User: A lysine sits between two arginines on the strands of the toxin YhaV, and my 78-residue minibinder is meant to cover it. What makes a better binder for this site?

Target: MRRSRMTDIVINGWRLFLHPLFIAQFEDMMREVATARAKQPQDYKKKRCTKLLAATRKVAFELIPNDPTAAIFRQGSTLGDAYKHWFRAKFVQQYRLFFRYDLKSKIIILVWVNDEDTKRAYESSTDAYAVFRSMLQNGNPPDNWDSLFEAAQTATQEFPHASAMSDV

Starting binder: GLEFLRETAEDLFNLAKSRGVVDDDTYANYEAAKGVVNSDASEETKRAALYRFMFLMLWDLGVDVEAAEAFLEEVFSQ

Backbone model:
């Protein structure tokens, strides 16, 4: 009858949640690939949008959940001394996926990826960090863990998990 | 073995450097991987650190996900 069934995404023992910011970006990426596939079904897999979606899925749903505590994800003080508890995965040269984790609860929250506009100031690589730092200072995403988790938990409950993790 | 993986990671980093695609985060990523390799961590942990680093380097070099997976599967089977 009704199909909706909400369960946690669990990968390698980590409970994975997606912040509304990330969900909107991920849905845009999926929509762009779907458009490319409809227009050029024989060639769309070679397009940049398709490669970016594939890389984002690999980082988000495999590399980060394999071990979110890995040293390679530490940005140190790049966001500022107040934000050392934020981590990032650098991928495809100019992209950073920002996330947090909580070791006690084994929760990962995927929050934001910079876009084409932020990567146009590539030479310093600080534009993605400057943008995300400004977002934190403005309160979206919230820096407070409980607020961040509540937003991500609510948004993830409404997100169709199967389509997000499909490798096509 | 582990020495082969370490040398491969260094080669990829040097290749990226010669192509002008290494930024501050790339240097930090390489230093993080070297730090793990030079530590008292298990061989499994060291191999995982090198895998993560090399995957990210292959992307910076323009290798897509499928090709990077195939390359690393081959390299890590040595």

Reply: Every structure and effect discussed here is predicted, with no measurements involved. That lysine is the target's Lys90, which forms a positive patch with Arg88 and Arg96. The target also offers nonpolar surface at Ile72, Leu63 and Val92, and a helix carrying Lys51 and Lys58.

User: The binder's Phe53, in helix 3, rests on target Ile72. I'm worried Phe53Met might wreck binding. Should I be?

Reply: Binding is predicted to worsen. Met53 still reaches Ile72, but a flexible chain may cover it less well than a ring. Elsewhere the binder gains contact with target Tyr122 and loses some packing on Gln93 and Ala70.

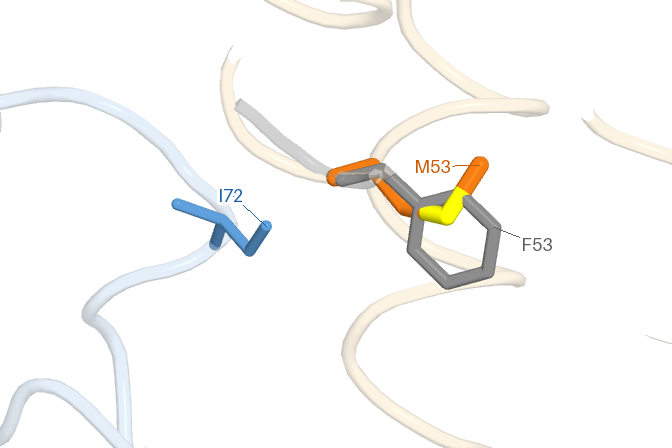
Phe53Met beside target Ile72, with the old side chain gray, the new one orange and the target blue. In every panel, a dashed line is a polar contact in that particular model; the discussion ignores those that don't recur across predictions.

User: Binder Thr26, in helix 2, hydrogen-bonds to target Lys90. Does Thr26Tyr make a weaker binder?

Reply: Yes, a much weaker one in the prediction, with no reliable placement on the target. The ring is probably too bulky for threonine's spot.

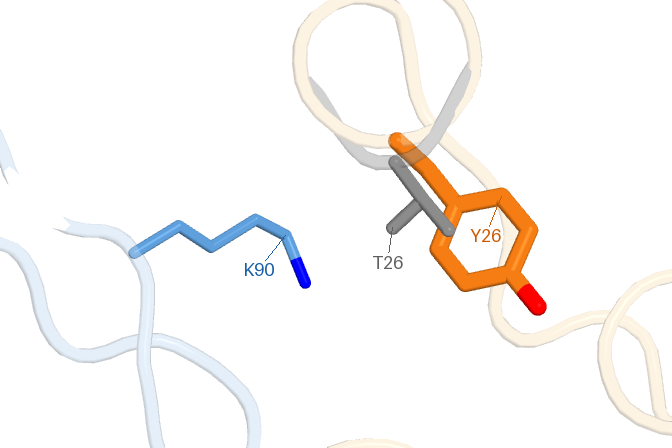
Thr26Tyr beside target Lys90.

User: Binder Asn29, on that helix, touches target Ile72 and hydrogen-bonds to Arg88. Weaker or stronger with Asn29Asp?

Reply: Far weaker, as modelled, and the binding arrangement becomes uncertain. Despite the nearby arginine, a charge may be costly to bury against Ile72.

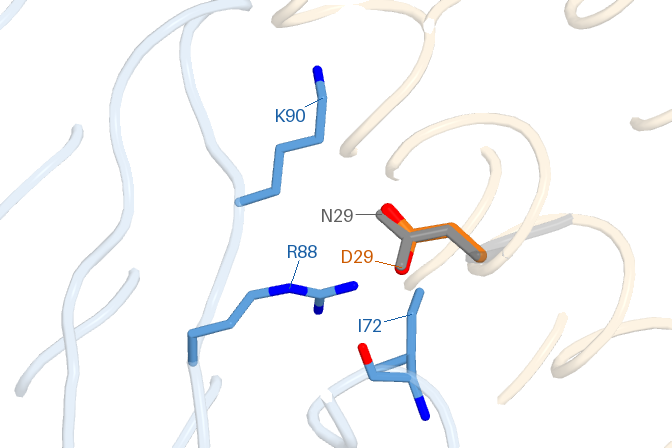
Asn29Asp laid onto the earlier pose, with target Ile72, Arg88 and Lys90.

User: Binder Ser18, in helix 1, has no lasting target contact. Estimate whether Ser18Glu improves, impairs or maintains binding.

Reply: It is expected to improve it, so this variant becomes the best design so far. Glu18 has no steady partner on the target either, leaving the gain unexplained by contacts. Longer-range attraction to the positive site is one possibility.

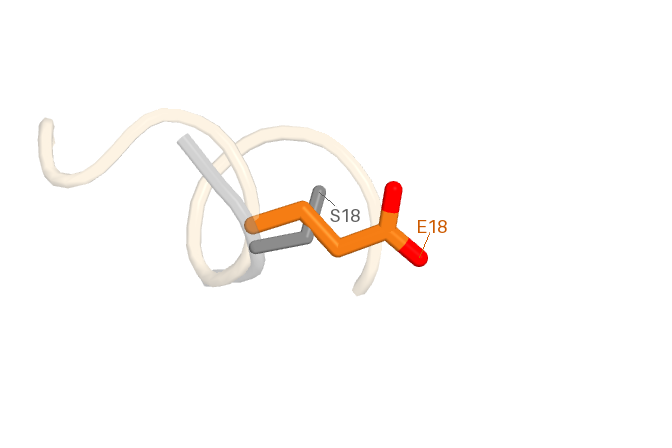
Ser18Glu, with no target residue near enough to draw.

User: Binder Val65, in helix 4, lies against target Ala54 and Ala55. Should I worry about adding Val65Glu?

Reply: No, predicted binding improves greatly, and Glu65 is carried forward with Glu18. It leaves the alanines to lie along target Lys58 and form a salt bridge, a likely source of the gain. Amid some shifts in packing, binder Arg52 also pairs with target Asp67, and binder Phe55 reaches target Leu63.

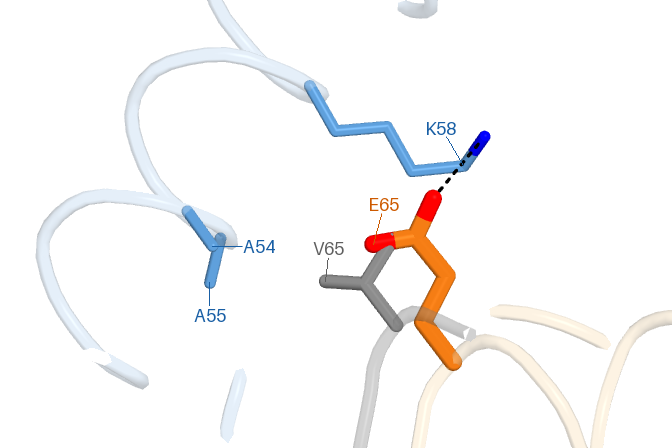
Val65Glu with target Ala54, Ala55 and Lys58.

User: So Phe55, in helix 3, now touches target Lys58 and Leu63. I wonder whether Phe55Glu weakens the binder.

Reply: Yes, computed binding is far weaker. The binder adopts a different pose, with Glu55 salt-bridged to target Lys51. That pairing apparently cannot replace the ring's nonpolar packing.

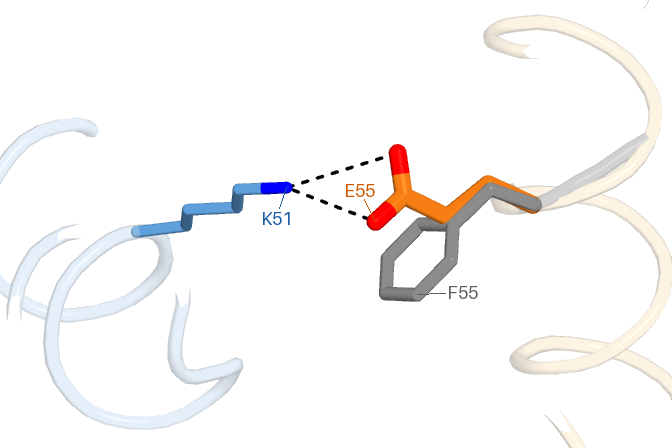
Phe55Glu with target Lys51, the old binder laid onto the new pose.

User: Weaker or stronger if Phe55Val replaces that same ring?

Reply: Predicted to be much weaker. Val55 makes no lasting target contact, probably because it is too short. The salt bridges from binder Arg52 and Glu65 disappear too.

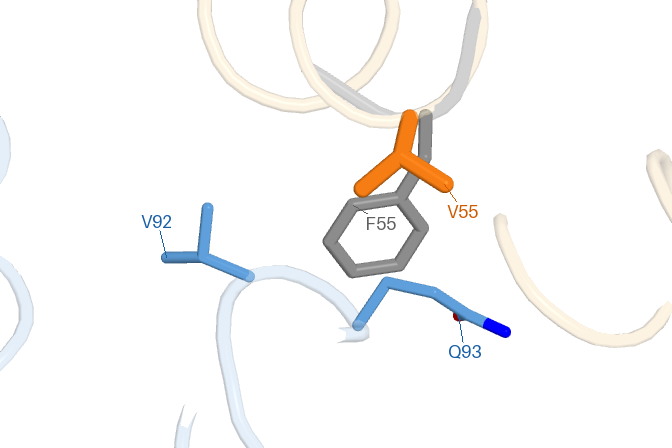
Phe55Val with target Val92 and Gln93, the old binder laid onto the new pose.

User: In binder helix 2, Asp25 salt-bridges target Arg88 and Arg96 and hydrogen-bonds to Tyr129, while Thr26 bonds to target Lys90. What is your estimate for Asp25Trp with Thr26Gln?

Reply: The pair is expected to impair binding severely, and no dependable complex emerges. Losing the acid between two arginines is a plausible cause, though the two effects cannot be separated.

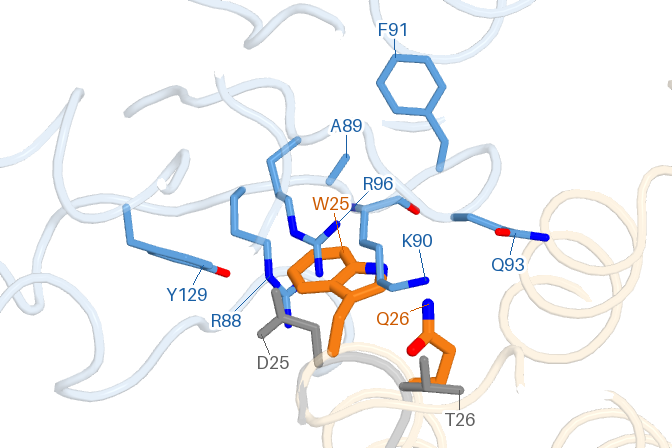
Asp25Trp and Thr26Gln laid onto the earlier pose, with target residues including Arg88, Lys90, Arg96 and Tyr129.

User: Back to the binder's ring on target Lys58 and Leu63. Might Phe55Lys wreck binding?

Reply: Yes, it is predicted to worsen sharply, with no settled pose. Lysine removes the ring and would bring positive charge near Lys58, which probably repels it.

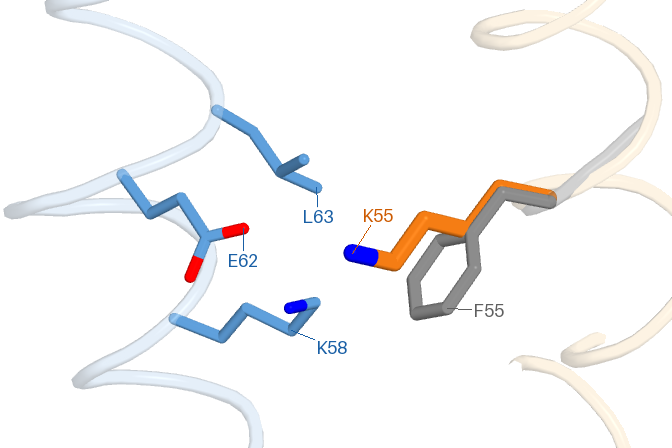
Phe55Lys laid onto the earlier pose, with target Lys58, Glu62 and Leu63.

User: And does Phe55Leu, at the same spot, make a weaker binder?

Reply: Yes, modelled binding is weaker, though the loss is smaller than with the other replacements. Leu55 keeps target Leu63 but misses Lys58, suggesting that it takes the broad ring to span both.

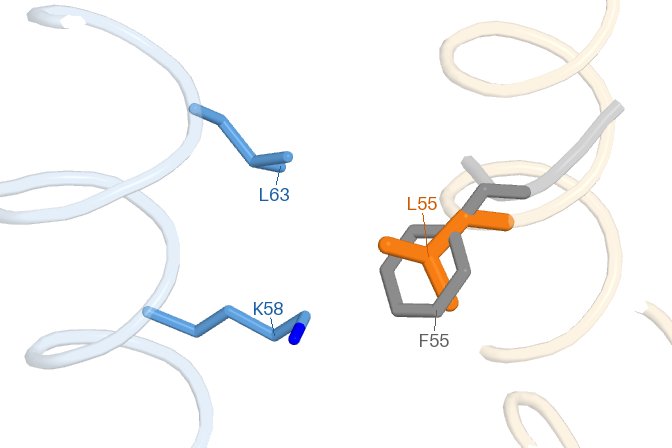
Phe55Leu with target Lys58 and Leu63.

User: Weaker or stronger with Thr26Asp, where the binder's hydroxyl bonds to target Lys90?

Reply: Far weaker, by prediction. Asp26 touches Lys90 and forms a salt bridge, so its own contacts don't explain the loss. Binder Glu65 does move near the like-charged target Glu62, and another acid beside binder Asp23 and Asp25 may be unfavorable.

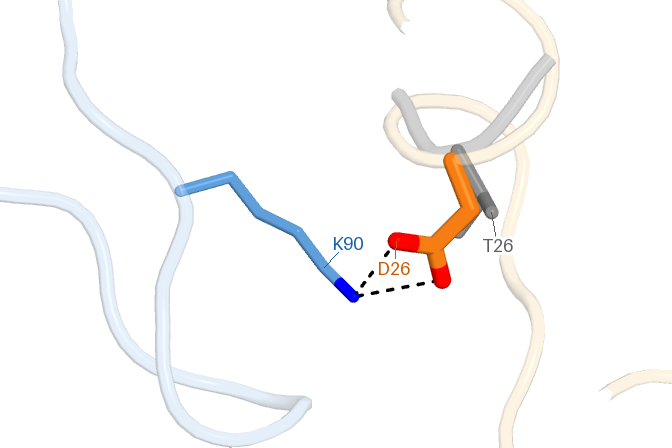
Thr26Asp beside target Lys90.

User: Binder Ala28, in helix 2, only grazes target Arg88. Does Ala28Asn improve, impair or maintain binding?

Reply: It is expected to maintain it, and alanine stays. Asn28 finds no steady target partner, so this position seems peripheral.

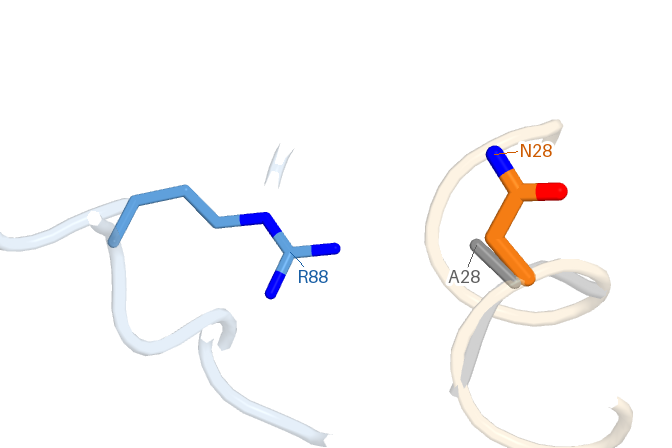
Ala28Asn near target Arg88.

User: The binder's loop residue Asp23 pairs with target Arg96, and its Phe53 rests on target Ile72. Should Asp23Asn with Phe53Tyr worry me?

Reply: Yes, predicted binding falls steeply, and the binder cannot be placed with confidence. Neutralizing the acid could be responsible, as could adding a hydroxyl near nonpolar surface, or both.

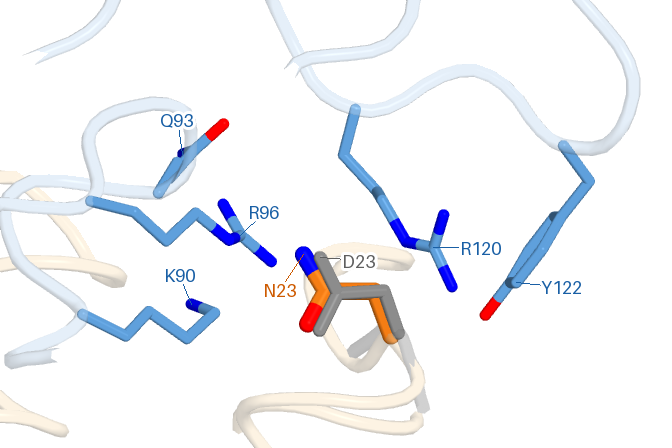
Asp23Asn laid onto the earlier pose, with target residues including Lys90, Gln93 and Arg96.

User: Can you tell me whether Asn29Tyr weakens the binder, given that asparagine's contacts with target Ile72 and Arg88?

Reply: Yes, it is computed to be much weaker. Tyr29 touches target Ile72 and Lys90 and bonds to the Lys90 backbone, but the Arg88 bond is gone. Binder Arg52 also loses target Asn66, Asp67 and Ala70, so fitting the ring may disturb neighboring contacts.

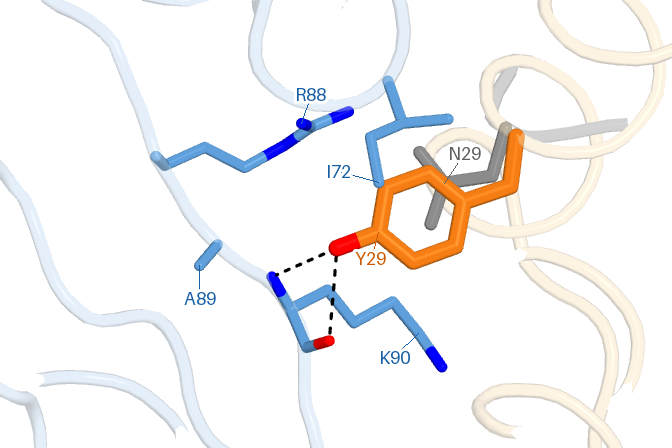
Asn29Tyr with target Ile72, Arg88, Ala89 and Lys90.

User: In the best design so far, Arg52 in helix 3 holds those three target residues and shares Ile72 with Asn29. Weaker or stronger with Asn29His plus Arg52Tyr?

Reply: Much weaker in the prediction, with no clear binding arrangement. Both substitutions put rings where polar contacts were, and either could be the cause.

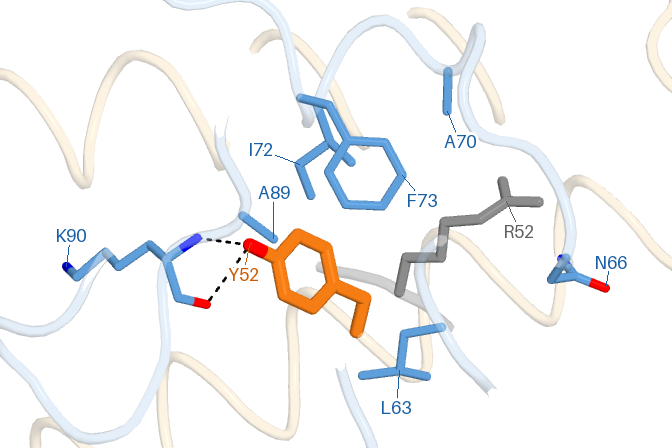
Arg52Tyr with target residues including Asn66, Ala70 and Ile72.

User: In binder helix 3, Thr45 has no steady target contact, while Trp59 lies on target Ala55, Lys58, Val59, Phe91 and Val92. Estimate the effect of Thr45Glu with Trp59Leu.

Reply: Binding is expected to improve, and both are carried forward. Glu45 makes no lasting contact, and Leu59 keeps only Ala55 and Val92. Binder Leu56, Asp64 and Glu65 gain packing on target Leu63, Lys51 and Ala54 respectively, while Glu65 loses its salt bridge and binder Phe53 leaves target Ile72. Leucine may let the helices settle better, or the extra acid may attract the target; neither is tested alone.

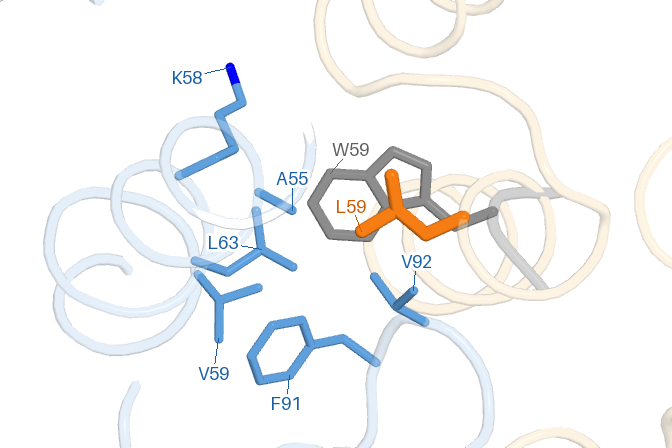
Trp59Leu with target Ala55, Lys58, Val59, Leu63, Phe91 and Val92.

User: Binder Asp25 still engages target Arg88, Lys90, Arg96 and Tyr129. Should I be worried about Asp25Ile?

Reply: Yes, binding is predicted to worsen greatly, leaving no trustworthy pose. Isoleucine's side chain forms neither salt bridges nor hydrogen bonds, which suggests the aspartate is an anchor.

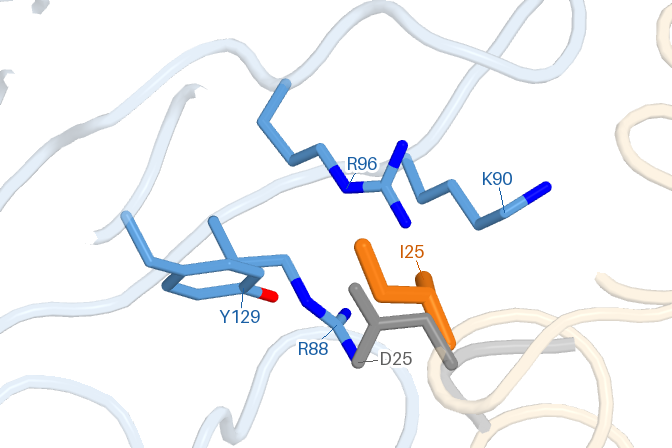
Asp25Ile laid onto the earlier pose, with target Arg88, Lys90, Arg96 and Tyr129.

User: Which design comes out best, and what does this target want?

Reply: The best carries Ser18Glu, Thr45Glu, Trp59Leu and Val65Glu. It is predicted to bind far better than the start, with a confidently modelled interface.

Its sequence: GLEFLRETAEDLFNLAKERGVVDDDTYANYEAAKGVVNSDASEEEKRAALYRFMFLMLLDLGVDEEAAEAFLEEVFSQ

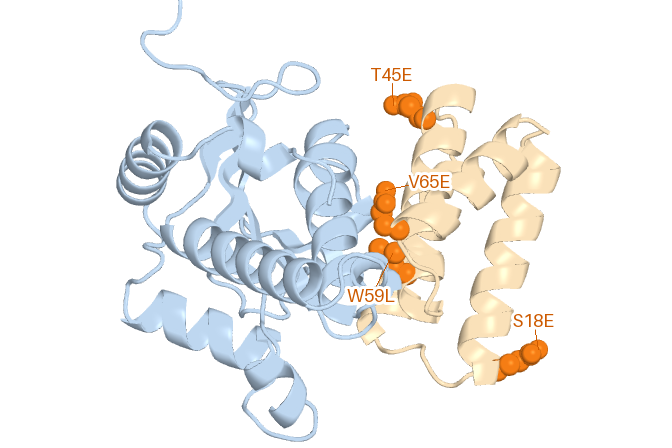
The whole final complex, with the target pale blue, the binder pale orange and side chains that differ from the start as orange spheres.

The predictions favor acids at binder positions 23, 25 and 60 facing the target's Arg88, Lys90 and Arg96, with the clearest evidence for Asp25. Beside them, they favor small, neutral, polar side chains, Thr26 and Asn29.

On binder helix 3, they favor Arg52 reaching target Asn66 and Asp67, and the Phe55 ring spanning target Lys58 and Leu63. Phenylalanine fares better than methionine at 53, and leucine suffices at 59, at least alongside Glu45. Glutamate is preferred at 65, beside target Lys58, and at 18, outside the interface.

They argue against removing the binder's acid at 25, shrinking or charging its side chain at 55, and putting bulky rings or acids at 26 or 29, even where a salt bridge looks available.